Redesigning a nanobody against a Bdellovibrionales glutaredoxin domain

The surface this nanobody covers is mostly helix: a small nonpolar patch of glycine, phenylalanine, valine and proline, set among glutamates and arginines. It belongs to a glutaredoxin domain-containing protein from a Bdellovibrionales bacterium.

Target sequence: MDQSVANRQSRRRVWTSEEIRSKVESSKVVLFTKGTKEQPRCGFSERAFVELEPWSSEVEVINVCEDSSIIPALRSVVGRKALPLVSVDGTFHSCSDDLPKMLESGELRHQVEKVFSKN

Starting nanobody: QVQLQESGGGLEQPGGSLRLSCATSGVTGEIYYTGWYRQAPGKQRELVATFFRSGNTDYADFVEGRFTISRDNAKNTVYLQMNGLRPEDTAVYYCHAVEYIPALRILNDYWGQGTQVTVSS

Here is the predicted structure of the unmutated complex.
Amino acid sequence: MDQSVANRQSRRRVWTSEEIRSKVESSKVVLFTKGTKEQPRCGFSERAFVELEPWSSEVEVINVCEDSSIIPALRSVVGRKALPLVSVDGTFHSCSDDLPKMLESGELRHQVEKVFSKN
Amino acid sequence: QVQLQESGGGLEQPGGSLRLSCATSGVTGEIYYTGWYRQAPGKQRELVATFFRSGNTDYADFVEGRFTISRDNAKNTVYLQMNGLRPEDTAVYYCHAVEYIPALRILNDYWGQGTQVTVSS
């Protein structure tokens, strides 16, 4: 490995399924997105950020655009799912499954409020 | 208190056009998005289109490129341009807005009273 390349990428790491599971276990709510809150890459990501805004200091946000290893690691845990993807108390909700309806109905806010009120 | 005033509904022929308007007033927090839902008799309310504060837009699959949501910032008004109308677009259309109040860390939902769109069969 070229040492100069490794040094420029010292904060970059290869994500694994274990790291995904660790994030999900250590944070009650984890949001996997393309983009950031300031620059959401799509409307579903922006809607997820909006719906989670009351808990923005408690929600773990993982921007998959920051490291190319994140998506493969995430797929090894949940399979091929559309982003955004939210873990609430260890249960995954994806844009290819139930997340769009949860965002539209306000159910995501309800579940997240419930999870954080148990602390 | 946020208030949403809808207008622009009516009766139209298949293939015709209507433009719905939703004027927003009374905002004390920050409006994060404004959009349109519709509800036909005997059906559940469904999302049609959303205009986000960022300028991003989303549309339901059934829109199939026929509707365009837009915002006039000077008038605090969000529009839904509906082209290529079909009988199945017949529904009451509701404006919806989500406000965030940072001091309270609360999201508020607001709904208009609805405007009827009828497309003759």
């Amino acid at each position: 490995m070229d040492q100069s390349v490794a040094n420029r990428q010292s904060r970059r790491r290869v994500w694994t399924s274990e790291e995904i599971r660790s994030k999900v276990e250590s944070s009650k709510v984890v949001l996997f997105t393309k983009g950031t809150k300031e620059q959401p890459r799509c409307g579903f990501s922006e809607r997820a950020f909006v719906e989670l805004e009351p808990w923005s200091s408690e929600v773990e946000v993982i921007n998959v655009c920051e490291d190319s290893s994140i998506i493969p690691a995430l797929r090894s845990v949940v399979g091929r799912k559309a982003l955004p993807l939210v873990s609430v108390d260890g249960t995954f909700h994806s844009c290819s499954d139930d997340l769009p309806k949860m965002l539209e109905s306000g159910e995501l806010r309800h579940q997240v409020e419930k999870v954080f009120s148990k602390n | 208190q946020v208030q949403l005033q809808e207008s622009g509904g009516g009766l139209e022929q298949p293939g015709g056009s209507l433009r719905l308007s939703c004027a927003t007033s009374g905002v004390t927090g920050e409006i994060y998005y404004t959009g349109w839902y519709r509800q036909a008799p005997g059906k559940q309310r469904e999302l049609v289109a959303t205009f986000f504060r960022s300028g991003n837009t989303d549309y339901a699959d059934f829109v199939e490129g026929r509707f365009t949501i837009s915002r006039d910032n000077a008038k605090n008004t969000v529009y839904l341009q509906m082209n290529g109308l079909r009988p199945e677009d017949t529904a009451v259309y509701y404006c919806h807005a989500v406000e965030y109040i940072p001091a309270l860390r609360i999201l508020n939902d607001y709904w208009g009273q609805g405007t009827q769109v009828t497309v003759s069969s």

All three CDR loops touch the target, as do the binder's framework residues Tyr37 and Leu47. Numbering runs sequentially along each chain, without an antibody scheme, and every swap is in the binder. The structures and binding effects are all computed, not measured, and may be mistaken.

1. With tryptophan in place of Tyr33 and glutamate in place of Phe52, predicted affinity is far lower than at the start. In CDR1, Tyr33 hydrogen-bonds to the target's Arg47 and Glu51 and leans on its Val50, while Phe52 in CDR2 covers target Gly43, Glu46 and Arg47. The variant has no reliable bound structure. A carboxylate beside target Glu46 may be repelled, though the bulkier tryptophan could also be responsible.

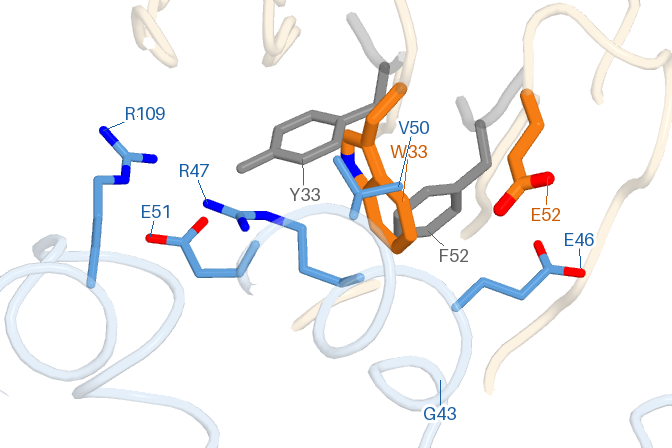
Tryptophan for Tyr33 and glutamate for Phe52 near target Glu46, Arg47 and Glu51, with old side chains gray, new ones orange and target residues blue. Here and below, any dashes link polar atoms that lie close in one sampled model; a bond that most other predictions lack is treated as absent in the text.

2. Phenylalanine in place of Tyr32 and serine in place of Thr50 give much lower predicted affinity. Tyr32 rests against target Val50 and Glu53, and Thr50 hydrogen-bonds to target Arg47. The swaps preserve the ring and the hydroxyl respectively, so these contacts do not explain why the variant cannot be placed with confidence.

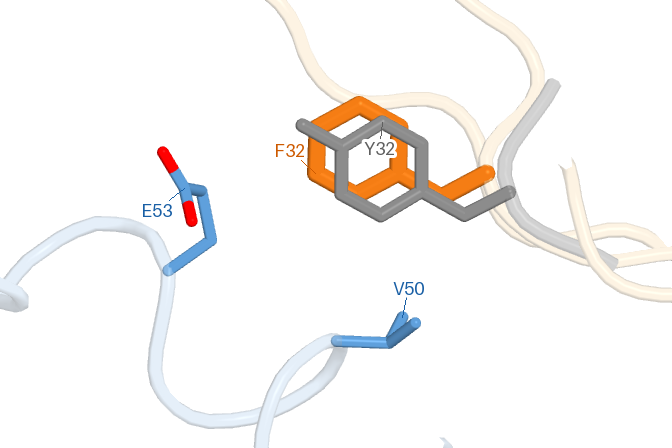
Phenylalanine for Tyr32, beside target Val50 and Glu53.

3. This round puts arginine in place of Tyr33 and proline in place of Arg105, and predicted affinity is far lower. Arg105 in CDR3 forms a salt bridge with target Glu58 and a hydrogen bond to the backbone of target Pro54. Proline cannot supply these and may bend the loop, while the new arginine would approach the like-charged target Arg47. No dependable complex emerges to distinguish these possibilities.

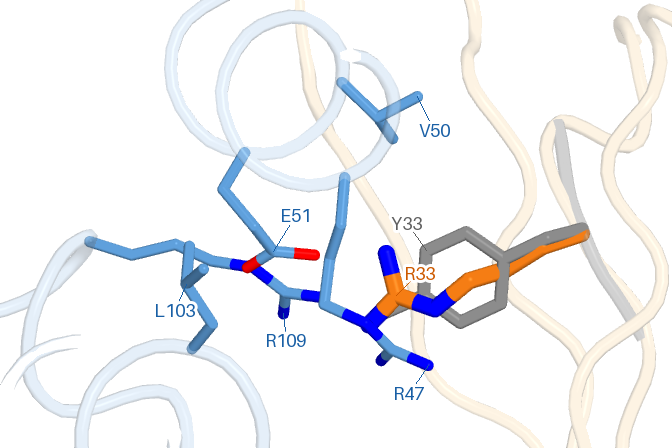
Arginine for Tyr33, laid onto the earlier pose near target Arg47, Val50 and Glu51.

4. Taking phenylalanine in place of Tyr33 and glutamine in place of Leu107 leaves predicted affinity much lower. Leu107 nestles among the target's Val50, Glu51, Pro54 and Arg109, where a polar amide probably packs less well. The variant's binding mode is unresolved, and the two swaps cannot be judged separately.

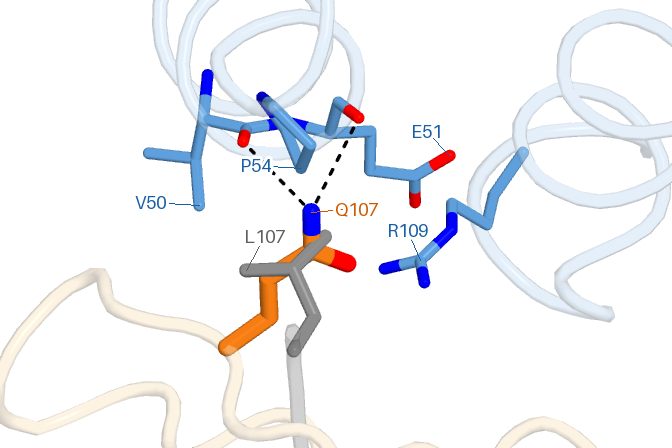
Glutamine for Leu107, among target Val50, Glu51, Pro54 and Arg109.

5. With asparagine in place of Asp58 and glutamine in place of Asp109, predicted affinity is again far lower. The binder's Asp58 touches target Gly43 and hydrogen-bonds to the backbone of target Phe44, and its Asp109 pairs with the target's Arg109. Losing that salt bridge is a plausible cost, but there is no trustworthy structure to inspect.

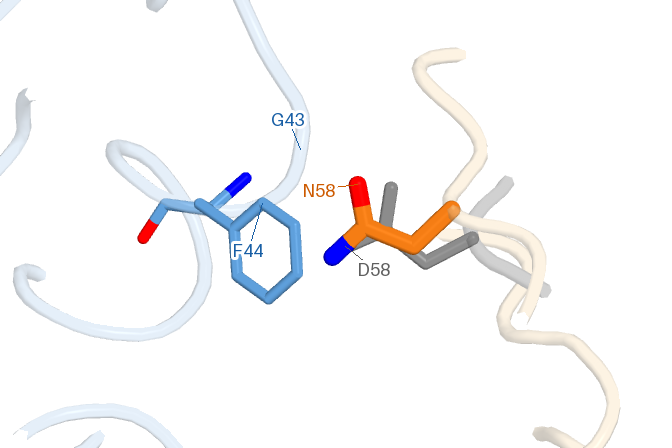
Asparagine for Asp58, next to target Gly43 and Phe44.

6. Phenylalanine in place of Tyr32, together with leucine in place of Tyr33, gives higher predicted affinity. Phe32 stays against target Val50 and Glu53. Leu33 gives up the tyrosine's hydrogen bonds but still lies on target Arg47 and Val50. Nearby, the binder's Phe52 trades target Gly43 for Val50, its Thr50 loses the bond to target Arg47, and its Leu107 eases off target Val50. Nonpolar fit may matter more here than hydrogen bonding, although neither swap is tested alone. Both enter the working design.

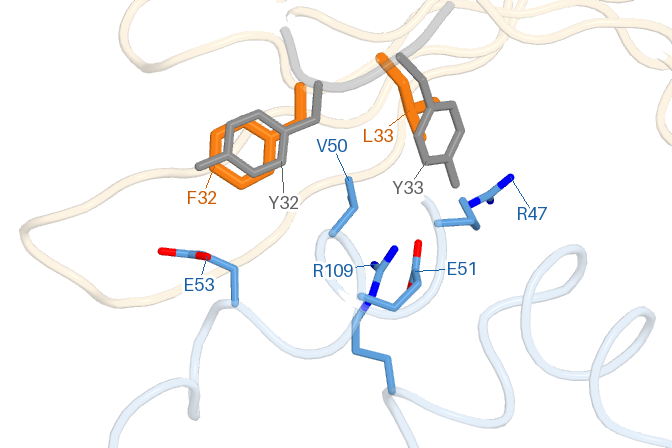
Leucine for Tyr33 and phenylalanine for Tyr32, with target Arg47, Val50, Glu51 and Glu53.

7. Next come phenylalanine in place of Arg105 and serine in place of Asp109, and predicted affinity is far lower than for the new working design. The swaps remove the charges that pair with target Glu58 and Arg109. The variant finds no convincing position, perhaps because CDR3 needs some of that electrostatic anchoring.

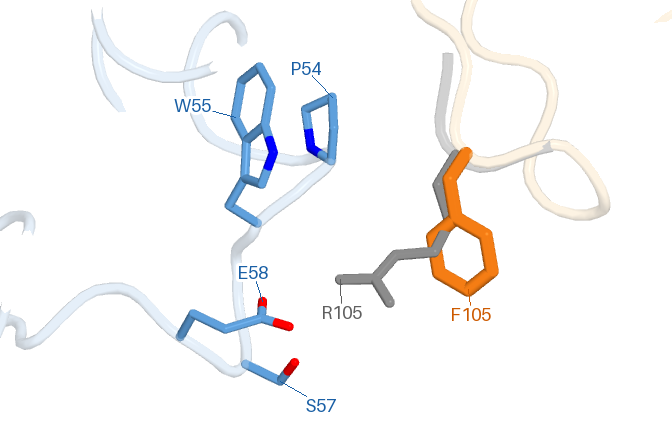
Phenylalanine for Arg105, overlaid on the earlier pose beside target Pro54 and Glu58.

8. Arginine in place of Ser54 and threonine in place of Leu107 make predicted affinity much lower. The small Ser54 hydrogen-bonds to target Glu46, and arginine, despite its complementary charge, may be too long to do the same. Threonine probably fills less of the space between target Glu51, Pro54 and Arg109. Both readings rest on the old contacts, since the new complex is uncertain.

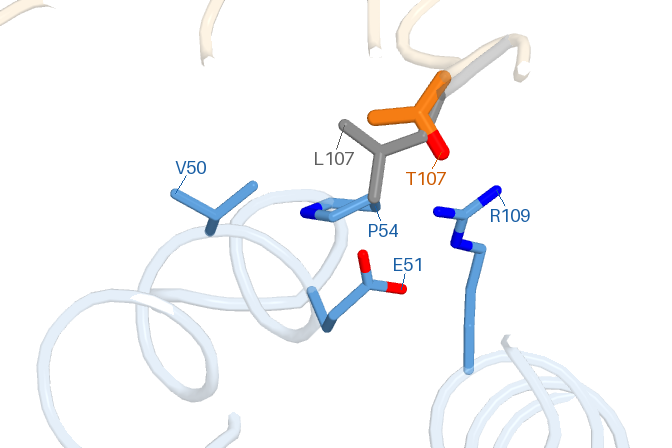
Threonine for Leu107, set onto the earlier pose among target Glu51, Pro54 and Arg109.

9. With glutamate in place of Val98 and isoleucine in place of Leu107, predicted affinity comes out far lower. Val98 only grazes target Val50, Glu51 and Arg109, so a longer, charged residue might be confined close to that glutamate. Isoleucine remains nonpolar but branches nearer the backbone, which could spoil the fit. No clear binding mode is found.

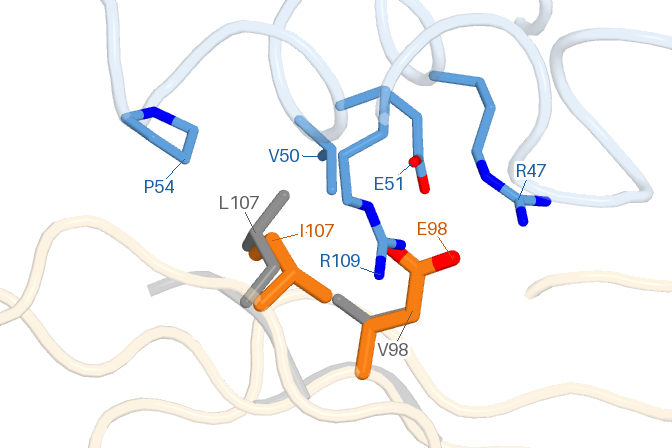
Isoleucine for Leu107 and glutamate for Val98, laid onto the earlier pose near target Val50, Glu51 and Arg109.

10. This round has phenylalanine in place of Leu33 and leucine in place of Phe52, with much lower predicted affinity. Both original residues lie against target Arg47 and Val50, and the swaps simply exchange their side chains. The variant no longer settles reliably on the target, which suggests that shape at each position matters beyond overall hydrophobicity.

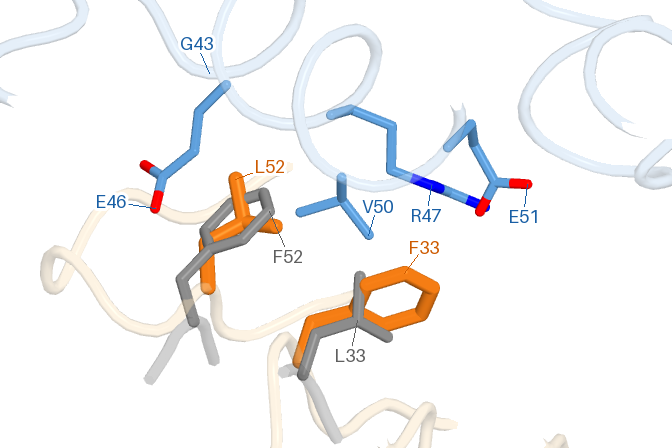
Leucine for Phe52 and phenylalanine for Leu33, around target Glu46, Arg47 and Val50.

11. For glycine in place of Asp58 and alanine in place of Leu104, predicted affinity is higher. Asp58 by now only rests on target Gly43. Glycine makes no lasting contact, and the binder's Phe52 regains its contact with target Gly43. Binder position 104 has no steady partner before or after. The contacts explain little, though shedding a negative charge near an acidic surface may help. The working design keeps both swaps.

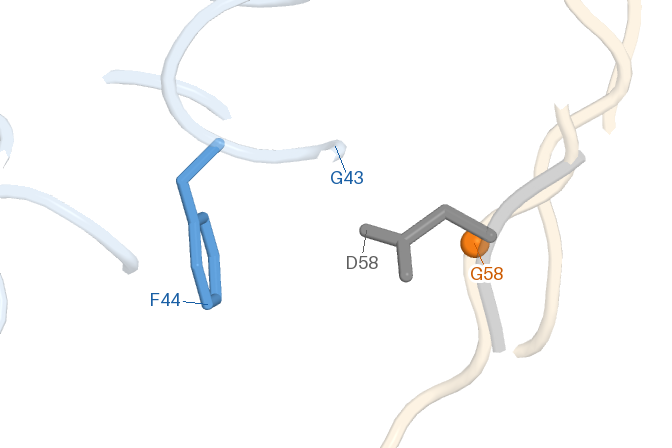
Glycine for Asp58, beside target Gly43 and Phe44.

12. Aspartate in place of Phe52 and arginine in place of Ser54 send predicted affinity far lower. The ring spans target Gly43, Glu46, Arg47 and Val50, whereas aspartate merely brushes Glu46. Arg54 trades the serine's bond to target Glu46 for a salt bridge with target Glu53. The whole nanobody shifts, so its Tyr37 and Leu47 leave target Glu104 and its Asn56 releases target Glu46. New contacts with the target's Phe44, Glu53 and Trp55 apparently do not compensate.

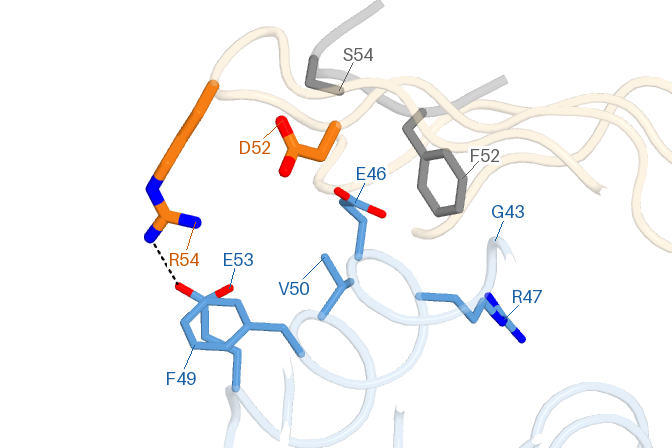
Aspartate for Phe52 and arginine for Ser54, with target Glu46, Arg47, Val50 and Glu53.

13. With tryptophan in place of Phe32 and glycine in place of Asn56, predicted affinity is much lower. Tryptophan keeps the packing against target Val50 and Glu53, but glycine scarcely reaches target Glu46, to which Asn56 hydrogen-bonds. That lost bond is the visible suspect, although a looser CDR2 or the larger ring could contribute.

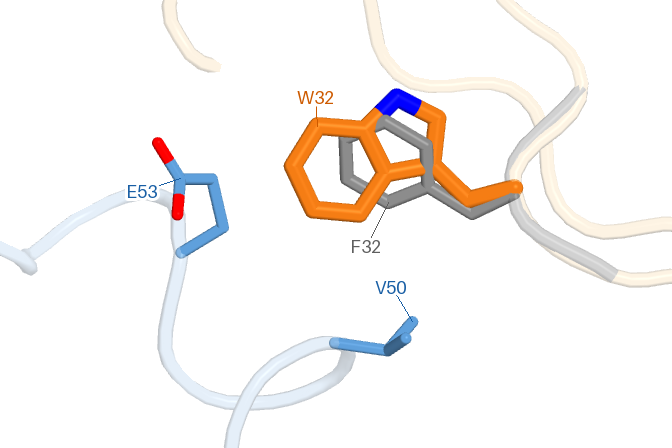
Tryptophan for Phe32, against target Val50 and Glu53.

14. Isoleucine in place of Gly58 and arginine in place of Pro102 yield higher predicted affinity. Neither old residue holds a steady contact. Ile58 now lies against target Gly43 and Phe44, and Arg102 forms a salt bridge with target Glu53. Each suits its partner, one nonpolar and the other charged, so either or both could account for the gain. Both are carried forward.

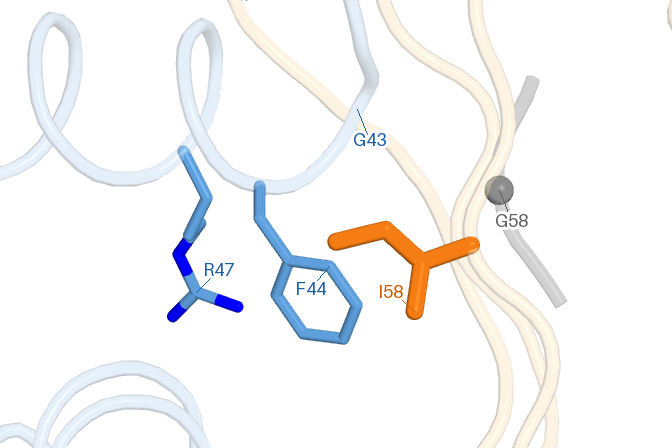
Isoleucine for Gly58, near target Gly43, Phe44 and Arg47.

15. With leucine in place of Ser54 and arginine in place of Asp109, predicted affinity is far lower. Leucine cannot make the serine's hydrogen bond to target Glu46, and the charge reversal would face the target's Arg109 with another arginine. Either could explain why no credible complex results.

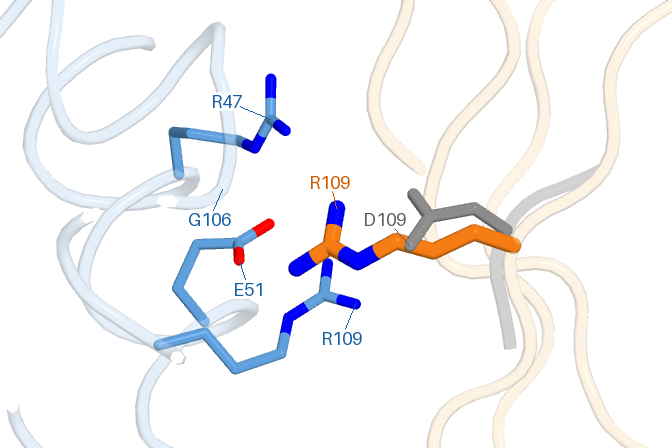
Arginine for the binder's Asp109, overlaid on the earlier pose near target Glu51 and Arg109.

16. Arginine in place of Leu33 and histidine in place of Ser54 give much lower predicted affinity. A positive charge replaces the leucine lying on target Arg47 and Val50, and a ring replaces the hydroxyl bonded to target Glu46. Repulsion and crowding are reasonable guesses, but the variant's placement is uncertain.

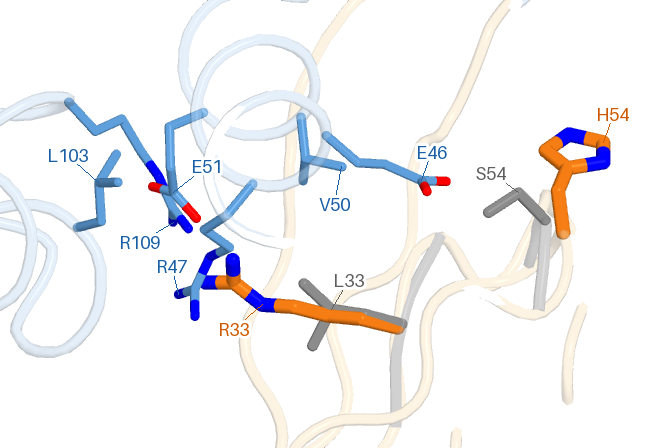
Arginine for Leu33 and histidine for Ser54, laid onto the earlier pose near target Glu46, Arg47 and Val50.

The best design overall is the working design from round 14, carrying Phe32, Leu33, Ile58, Arg102 and Ala104. Its predicted affinity is far higher than that of the starting nanobody, and its interface is modelled with confidence.

Final sequence: QVQLQESGGGLEQPGGSLRLSCATSGVTGEIFLTGWYRQAPGKQRELVATFFRSGNTIYADFVEGRFTISRDNAKNTVYLQMNGLRPEDTAVYYCHAVEYIRAARILNDYWGQGTQVTVSS

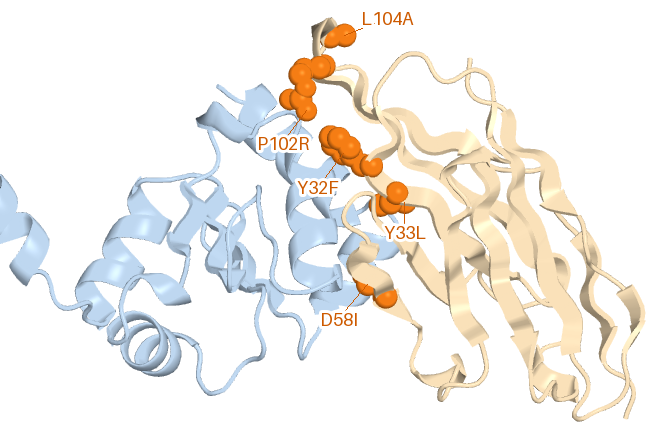
The whole final complex, with the target pale blue, the binder pale orange and side chains that differ from the start as orange spheres.

The predictions favor a closely fitted nonpolar cover over the target's Gly43, Phe44, Arg47, Val50 and Pro54. The binder supplies it with aromatic rings at 32, 52 and 100, leucines at 33 and 107, and isoleucine at 58, while its Arg105 also rests on target Pro54. Around that cover, the predictions favor matched polar partners: the binder's compact Ser54 and Asn56 for target Glu46, its Arg102 for target Glu53, and its Asp109 for target Arg109. Framework Tyr37 and Leu47 hold target Glu104.

Because the swaps come in pairs, the cautions are inferences. The predictions argue against arginine or an aromatic ring at binder position 33, losing the ring at 52, enlarging 54, trimming 56, replacing Leu107, or removing the negative charge at 109.